Our target was an alpha/beta hydrolase from Microbacterium.

Target sequence: MQDASIVVVPGLGGSSAGHWQSIWQEQYPAWVRSAPASWDQPDFDDWDSAVGRAMHAAGGPAVLVAHSLGCLSAVAFAAHSPERVRGVFLVAPPDPDAPSFPTEALSFRAATASLGPLPIPAIAVTSTSDPYCPTDRSPDICRRWGAHQIDIGDAGHINVLSGHGPWPEGLDLLRGFFRDLEGSR

Starting binder: MSLPMLYKVQAEFYSWLRERGINPVADNDPERIKALLKEFLAEKVGDDFLTDDEMDDFLKQFFKELPQ

Computed backbone of the complex, before any changes:
């Protein structure tokens, strides 16, 4: 992973310094973070363009490491530009049809409504207590995208508030995903 | 309070809310959540651990962290 092309795709608010995405990037400073015009007023086209710019800066086909709303950007980008995406690592993807889905993010619901199985490898790390995705919905969303589901149990939204800062177990999952990608080359 | 300690106390508050069946994603009235924060601090930390203004700052960060 030290030399890997990775693009980090945060969710709403852009992932604070205590977030596992931020802590992992301190360990791997070559990873590129997506930088949309607004984290707080999310627009799908803005975020999709930001992923494209980050992919370019990463210098080749990259793995997308996404959290929450960023998962919808990652799957949509992988769907329209699969040749640029080596794989997607999705953490706590929200259910875009849930009552809890943010109304400011409805452009992301629209952009992902017709997506089927991704043509590239995908895993989704899910929590049974995610307030943004009912437990009975997680398998359907993962199946829709062709993502291999890794259910880690009662882990909240897998963020700072659920205690997922350093999150070494998650980094081990990412390392495992990378080994699988290298094994299938 | 240090940034690592702030994140820890916020995670403890979130866990405390969950134990009481309160989902702050759905039940996010700022005045109600602030009253619950006062109750949490009195029970787990100390009544005077945060000033009123510090509680407002704490909750601003807490609500920012919820969807992240």
């Amino acid at each position: 992973m030290q030399d890997a092309s990775i693009v980090v795709v945060p969710g709403l608010g852009g992932s604070s310094a205590g977030h596992w995405q931020s802590i992992w990037q301190e360990q791997y400073p070559a990873w590129v973070r997506s930088a949309p015009a607004s984290w707080d007023q999310p627009d799908f086209d803005d975020w999709d363009s930001a992923v494209g710019r980050a992919m370019h800066a990463a210098g080749g086909p990259a793995v997308l490491v996404a959290h929450s709303l960023g998962c919808l950007s990652a799957v949509a980008f992988a769907a329209h530009s699969p040749e640029r995406v080596r794989g997607v690592f999705l953490v706590a993807p929200p259910d875009p049809d849930a009552p809890s889905f943010p109304t400011e993010a409805l452009s992301f619901r629209a952009a992902t409504a017709s997506l089927g199985p991704l043509p590239i490898p995908a895993i989704a790390v899910t929590s049974t207590s995610d307030p943004y995705c009912p437990t009975d919905r997680s398998p359907d969303i993962c199946r829709r995208w062709g993502a291999h589901q890794i259910d880690i149990g009662d882990a909240g939204h897998i963020n700072v508030l659920s205690g997922h800062g350093p999150w070494p177990e998650g980094l081990d999952l990412l390392r495992g995903f990378f080994r699988d990608l290298e094994g299938s080359r | 309070m240090s940034l690592p300690m702030l994140y820890k106390v916020q995670a403890e508050f979130y866990s405390w809310l969950r134990e009481r069946g309160i989902n702050p994603v759905a039940d996010n009235d700022p005045e109600r959540i602030k009253a619950l924060l006062k109750e949490f601090l009195a029970e787990k930390v100390g009544d005077d651990f945060l000033t009123d203004d510090e509680m407002d700052d704490f909750l601003k960060q807490f609500f920012k962290e919820l969807p992240q």

Every structure and binding effect here is a computed estimate, and none was measured.

In the first round, the binder was altered by Y14F, Q61N and L66F. Its predicted grip stayed about as it was, so the start remained the running best. In helix 1, position 14 traded target L161 for P131 and G156. In helix 3, F66 added packing on target P131 and Y132, while N61 made no lasting contact. Binder E65 lost its hydrogen bonds to target S16 and N159, perhaps offsetting the gains.

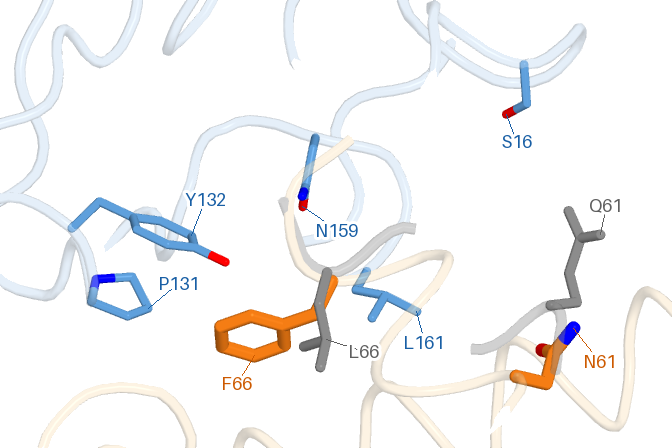
L66F and Q61N near target S16, P131, Y132, N159 and L161, with old side chains gray, new ones orange and target residues blue. Here and below, any dashes link polar atoms that lie close in one sampled model; only those that persist from model to model count as bonds in the text.

Next came Q10L, classified as strongly affinity-enhancing in the prediction, and it became the running best. Both side chains only grazed target L161, so the contacts did not explain the gain. Leucine may simply have suited helix 1, and that greasy neighbor, better than a polar amide.

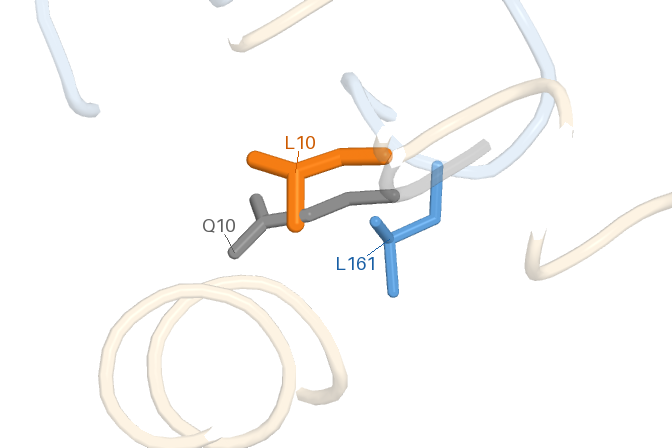
Q10L beside target L161.

The binder with Y14W was predicted to roughly match the running best, and was set aside. The larger ring kept target L161 and reached G156, but binder R18 lost a hydrogen bond to target S129. Extra aromatic surface apparently bought little here.

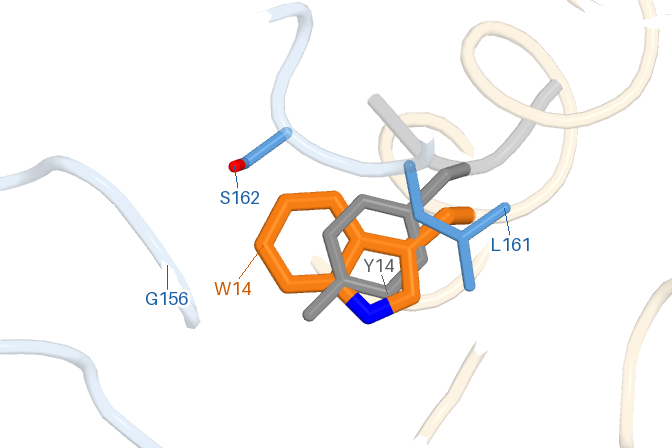
Y14W with target G156, L161 and S162.

Round four introduced N23D, V45Y and P67K. The modelled grip tightened, and all three were carried forward. Loop residue 23 still just brushed target P131, position 45 in helix 2 made no lasting contact, and K67 lay against target L12 as proline had. The backbone of binder L66 switched its hydrogen bond from target N159 to Y132. No single replacement could be credited.

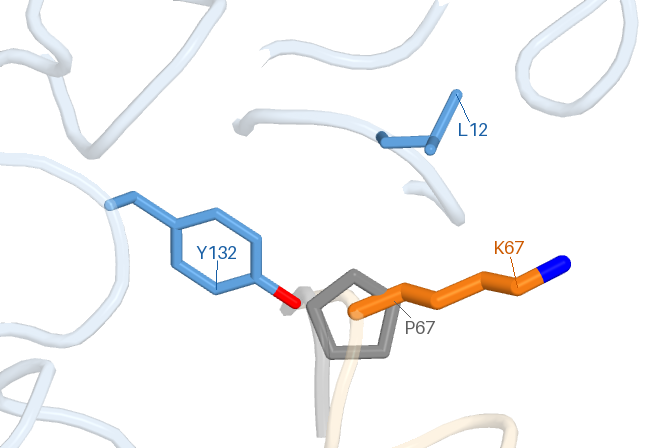
P67K with target L12 and Y132.

The combination of L3M, Y7L and Q68V was classed as about neutral for predicted affinity, and was dropped. In helix 1, M3 lost a faint touch on target A17, and L7 gave up tyrosine's hydrogen bonds to the backbone of target A17 and G18. At the binder's tip, glutamine had hydrogen-bonded to target G13, S16 and N159. Valine instead settled against L12, P94, P102 and Y132, with a backbone bond to L12. This hydrophobic seat may have compensated for the polar losses.

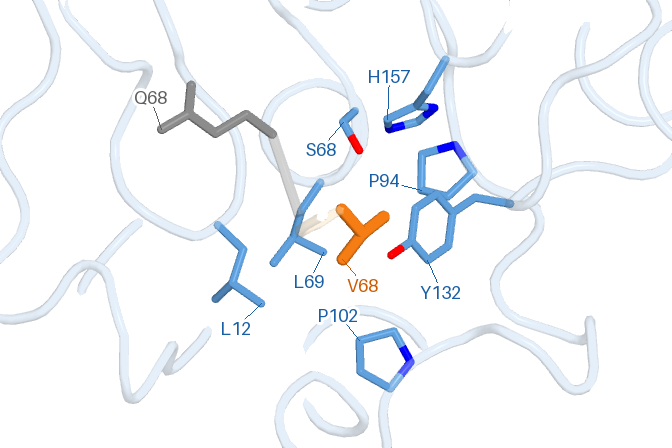
Q68V, with the old binder laid onto the new pose, among target L12, S68, L69, P94, P102, Y132 and H157.

The binder with L10F, A11V and R18Q was predicted to fall far short of the running best. F10 leaned on target L161, and V11 added G163, but Q18 lost arginine's salt bridge to target D154. Binder Y7 also slipped off target S16 and A17. Crowding along helix 1 or the lost bridge could have been responsible.

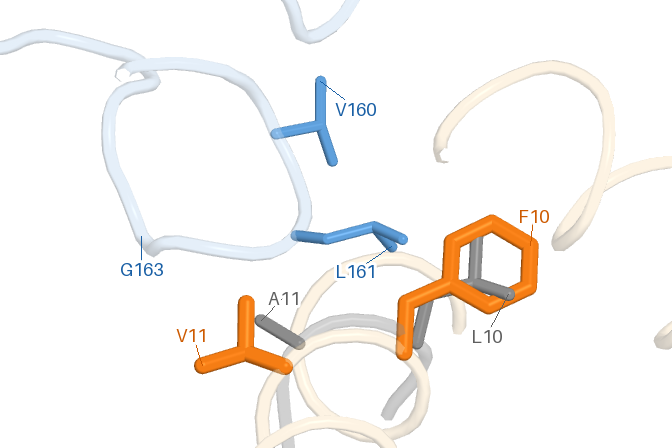
A11V and L10F with target V160, L161 and G163.

Then R18Y was made alone. It left the computed grip about the same, and was not kept. Tyrosine replaced the salt bridge with a hydrogen bond to target D154 and rested on S129. So a positive charge seemed dispensable here, at least when another good contact took its place.

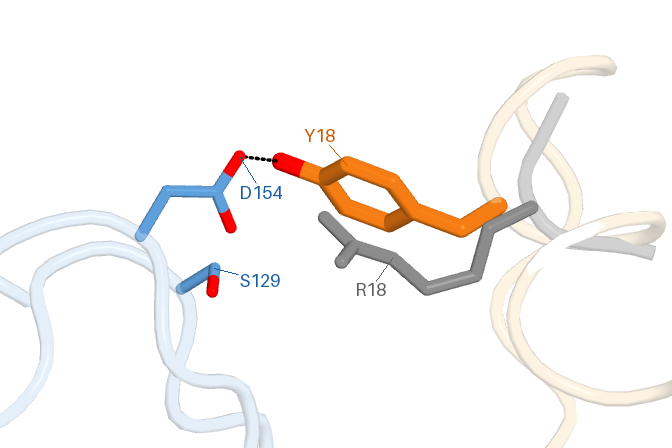
R18Y with target S129 and D154.

Round eight combined R32K, K44T and K67R, with a predicted classification of roughly affinity-neutral, and the running best stood. Positions 32 and 44, in helix 2, had no stable contact before or after. R67 stayed on target L12 and formed salt bridges with D40 and E104, while binder Y7 lost target S16. The attractive new charge pairs brought no net benefit.

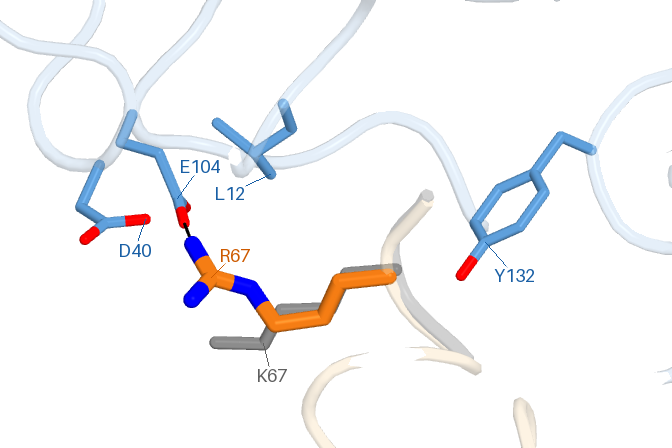
K67R with target L12, D40, E104 and Y132.

The binder with L10M, R18K and E65D was expected to underperform the running best by a wide margin. Yet M10 packed on target L161, K18 kept the bridge to D154, and D65 kept the hydrogen bonds to S16 and N159. The shorter acid did lose its packing on target V160, and binder Q68 shifted from target G13 to G14. Reach may have mattered, but these small changes hardly explained so large a drop.

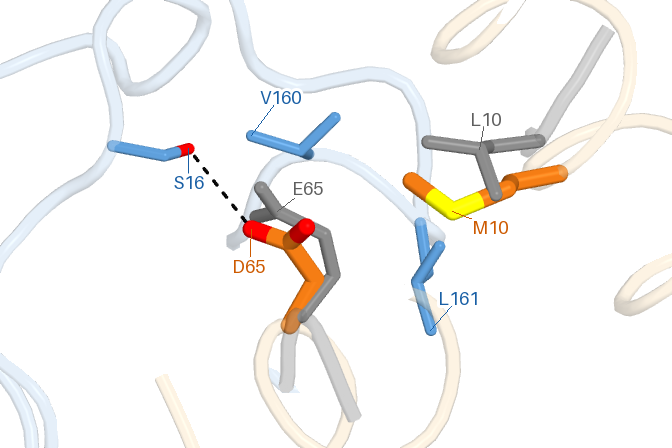
E65D and L10M with target S16, V160 and L161.

In round ten, the binder was altered by A11P, N28P and K64E. Its predicted hold strengthened, making this the running best. P11 sat on target L161 as alanine had, and loop position 28 stayed off the target. E64 came close to target D40, normally an unfavorable pairing. However, binder K67 now bridged to D40, and binder L10 packed against target L161. Those contacts, or stiffening by the prolines, may have helped, though the three replacements were never separated.

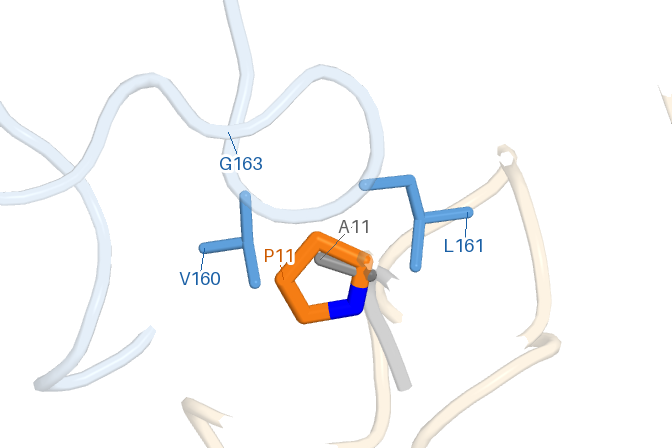
A11P with target V160, L161 and G163.

For P11L, Q61N and E65K, the prediction was strongly affinity-reducing, so we kept the running best. L11 added target V160, but its neighbor L10 lost target L161, and N61 lost a faint touch on S16. K65 preserved its packing and backbone bond, but not glutamate's hydrogen bond to target S16. That loss, or the bulk at position 11, might have contributed.

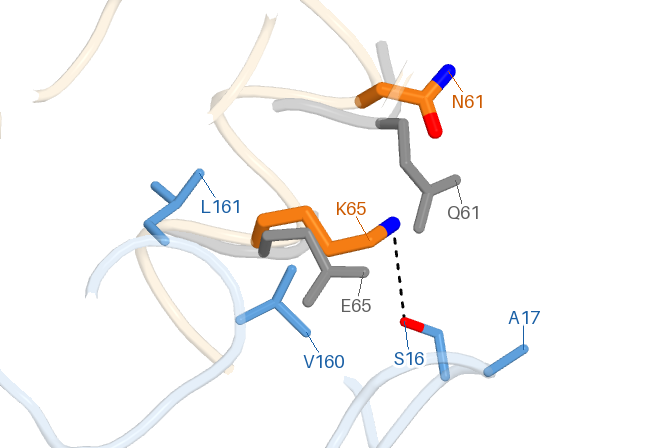
E65K and Q61N with target S16, A17, V160 and L161.

The binder with V25W was predicted to bind less well than the running best. This loop position packed on target P131 and Y132 with either side chain. But binder Y7 lost its hydrogen bond to target G18, and binder L66 lost its bond to target Y132. The big ring probably nudged the binder out of register.

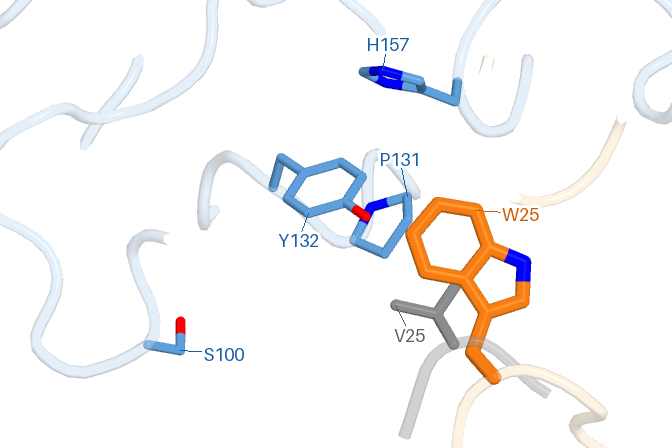
V25W with target S100, P131, Y132 and H157.

Round thirteen brought V25A, F62I and Q68L. The modelled grip loosened greatly, and they were discarded. A25 lost target Y132, and I62 in helix 3 lost phenylalanine's contact with L161. L68 left the polar site for a largely hydrophobic one, including target L12, L69, F101 and Y132, while binder Y7 lost its bond to target G18. Valine at 68 had moved similarly without a net penalty, which cast some suspicion on the lost packing at 25 and 62.

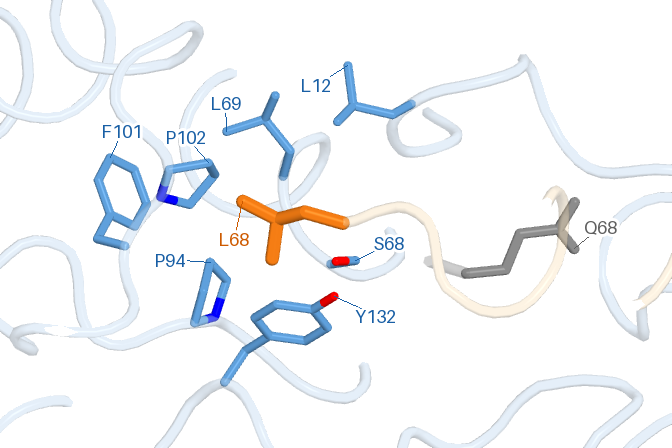
Q68L, with the old binder laid onto the new pose, among target L12, S68, L69, P94, F101, P102 and Y132.

The helix 3 replacements E64H, E65V and L66F were classified as sharply reducing predicted affinity, and were not adopted. H64 removed the like-charge pairing with target D40 and hydrogen-bonded to G13. But V65 lost the bonds to target S16 and N159, and F66 lost the backbone bond to Y132, though both still touched L161. Easing one repulsion seemingly could not pay for that polar network.

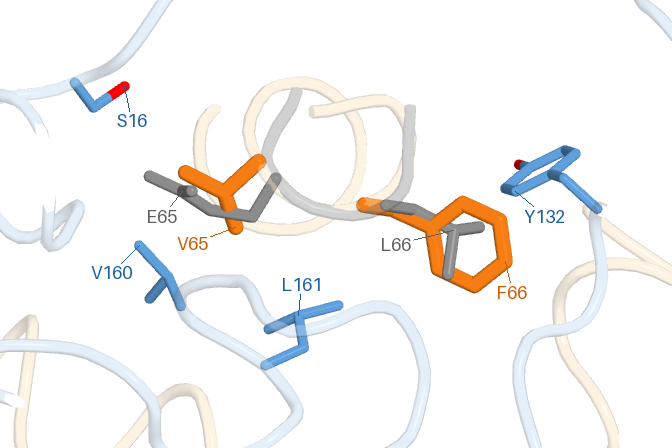
E65V and L66F with target S16, Y132, V160 and L161.

The binder with L10P, R18F and Q68R was predicted to trail the running best by far. No reliable bound arrangement emerged, so there were no new contacts to read. The replacements removed leucine from target V160 and L161, arginine from D154, and glutamine from the loop around S16. Proline may also have disrupted helix 1, although it had been tolerated one position along.

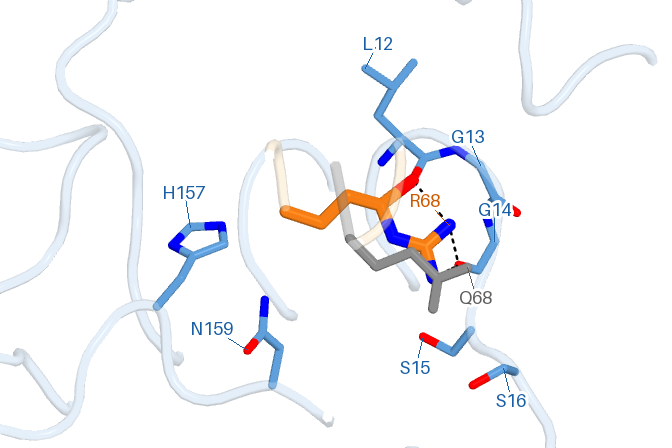
Q68R with target L12, G13, G14, S15, S16, H157 and N159.

The best design overall came from round ten, carrying Q10L, A11P, N23D, N28P, V45Y, K64E and P67K. It was predicted to bind far better than the start, with a confidently modelled interface.

Final binder: MSLPMLYKVLPEFYSWLRERGIDPVADPDPERIKALLKEFLAEKYGDDFLTDDEMDDFLKQFFEELKQ

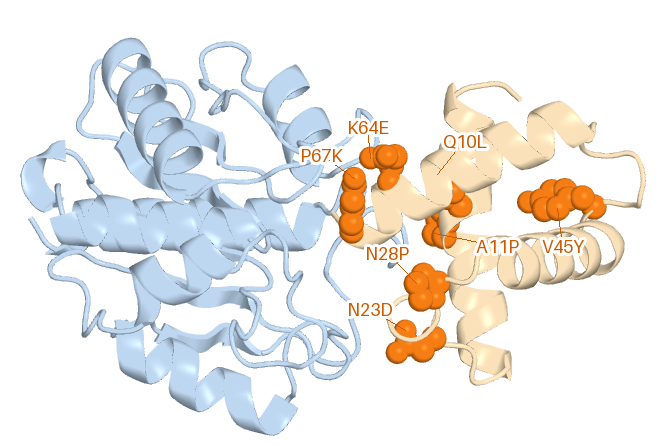
The whole final complex, with the target pale blue, the binder pale orange and side chains that differ from the start as orange spheres.

So what did this target want? Above all, the predictions favored hydrophobic cover for target L161, supplied by binder positions 10, 11, 14, 62, 65 and 66. Leucine at 10 was the one gain shown in isolation. Position 11 did best with a compact residue, 14 accepted different aromatics, and the best designs kept F62 and L66. Valine at 25 covered target P131 and Y132.

Around that core, the predictions favored polar partners: binder Y7 for the backbone of target G18, arginine or tyrosine at 18 for target D154, glutamate at 65 for target S16 and N159, and lysine or arginine at 67 near target D40. Binder Q68 suited the target loop from G13 to S16, though valine found another seat.

They argued against tryptophan at 25 and, less firmly because other replacements came along, against enlarging 11, shrinking 25 or 62, or replacing E65. Added contacts often brought no predicted gain when existing ones slipped elsewhere.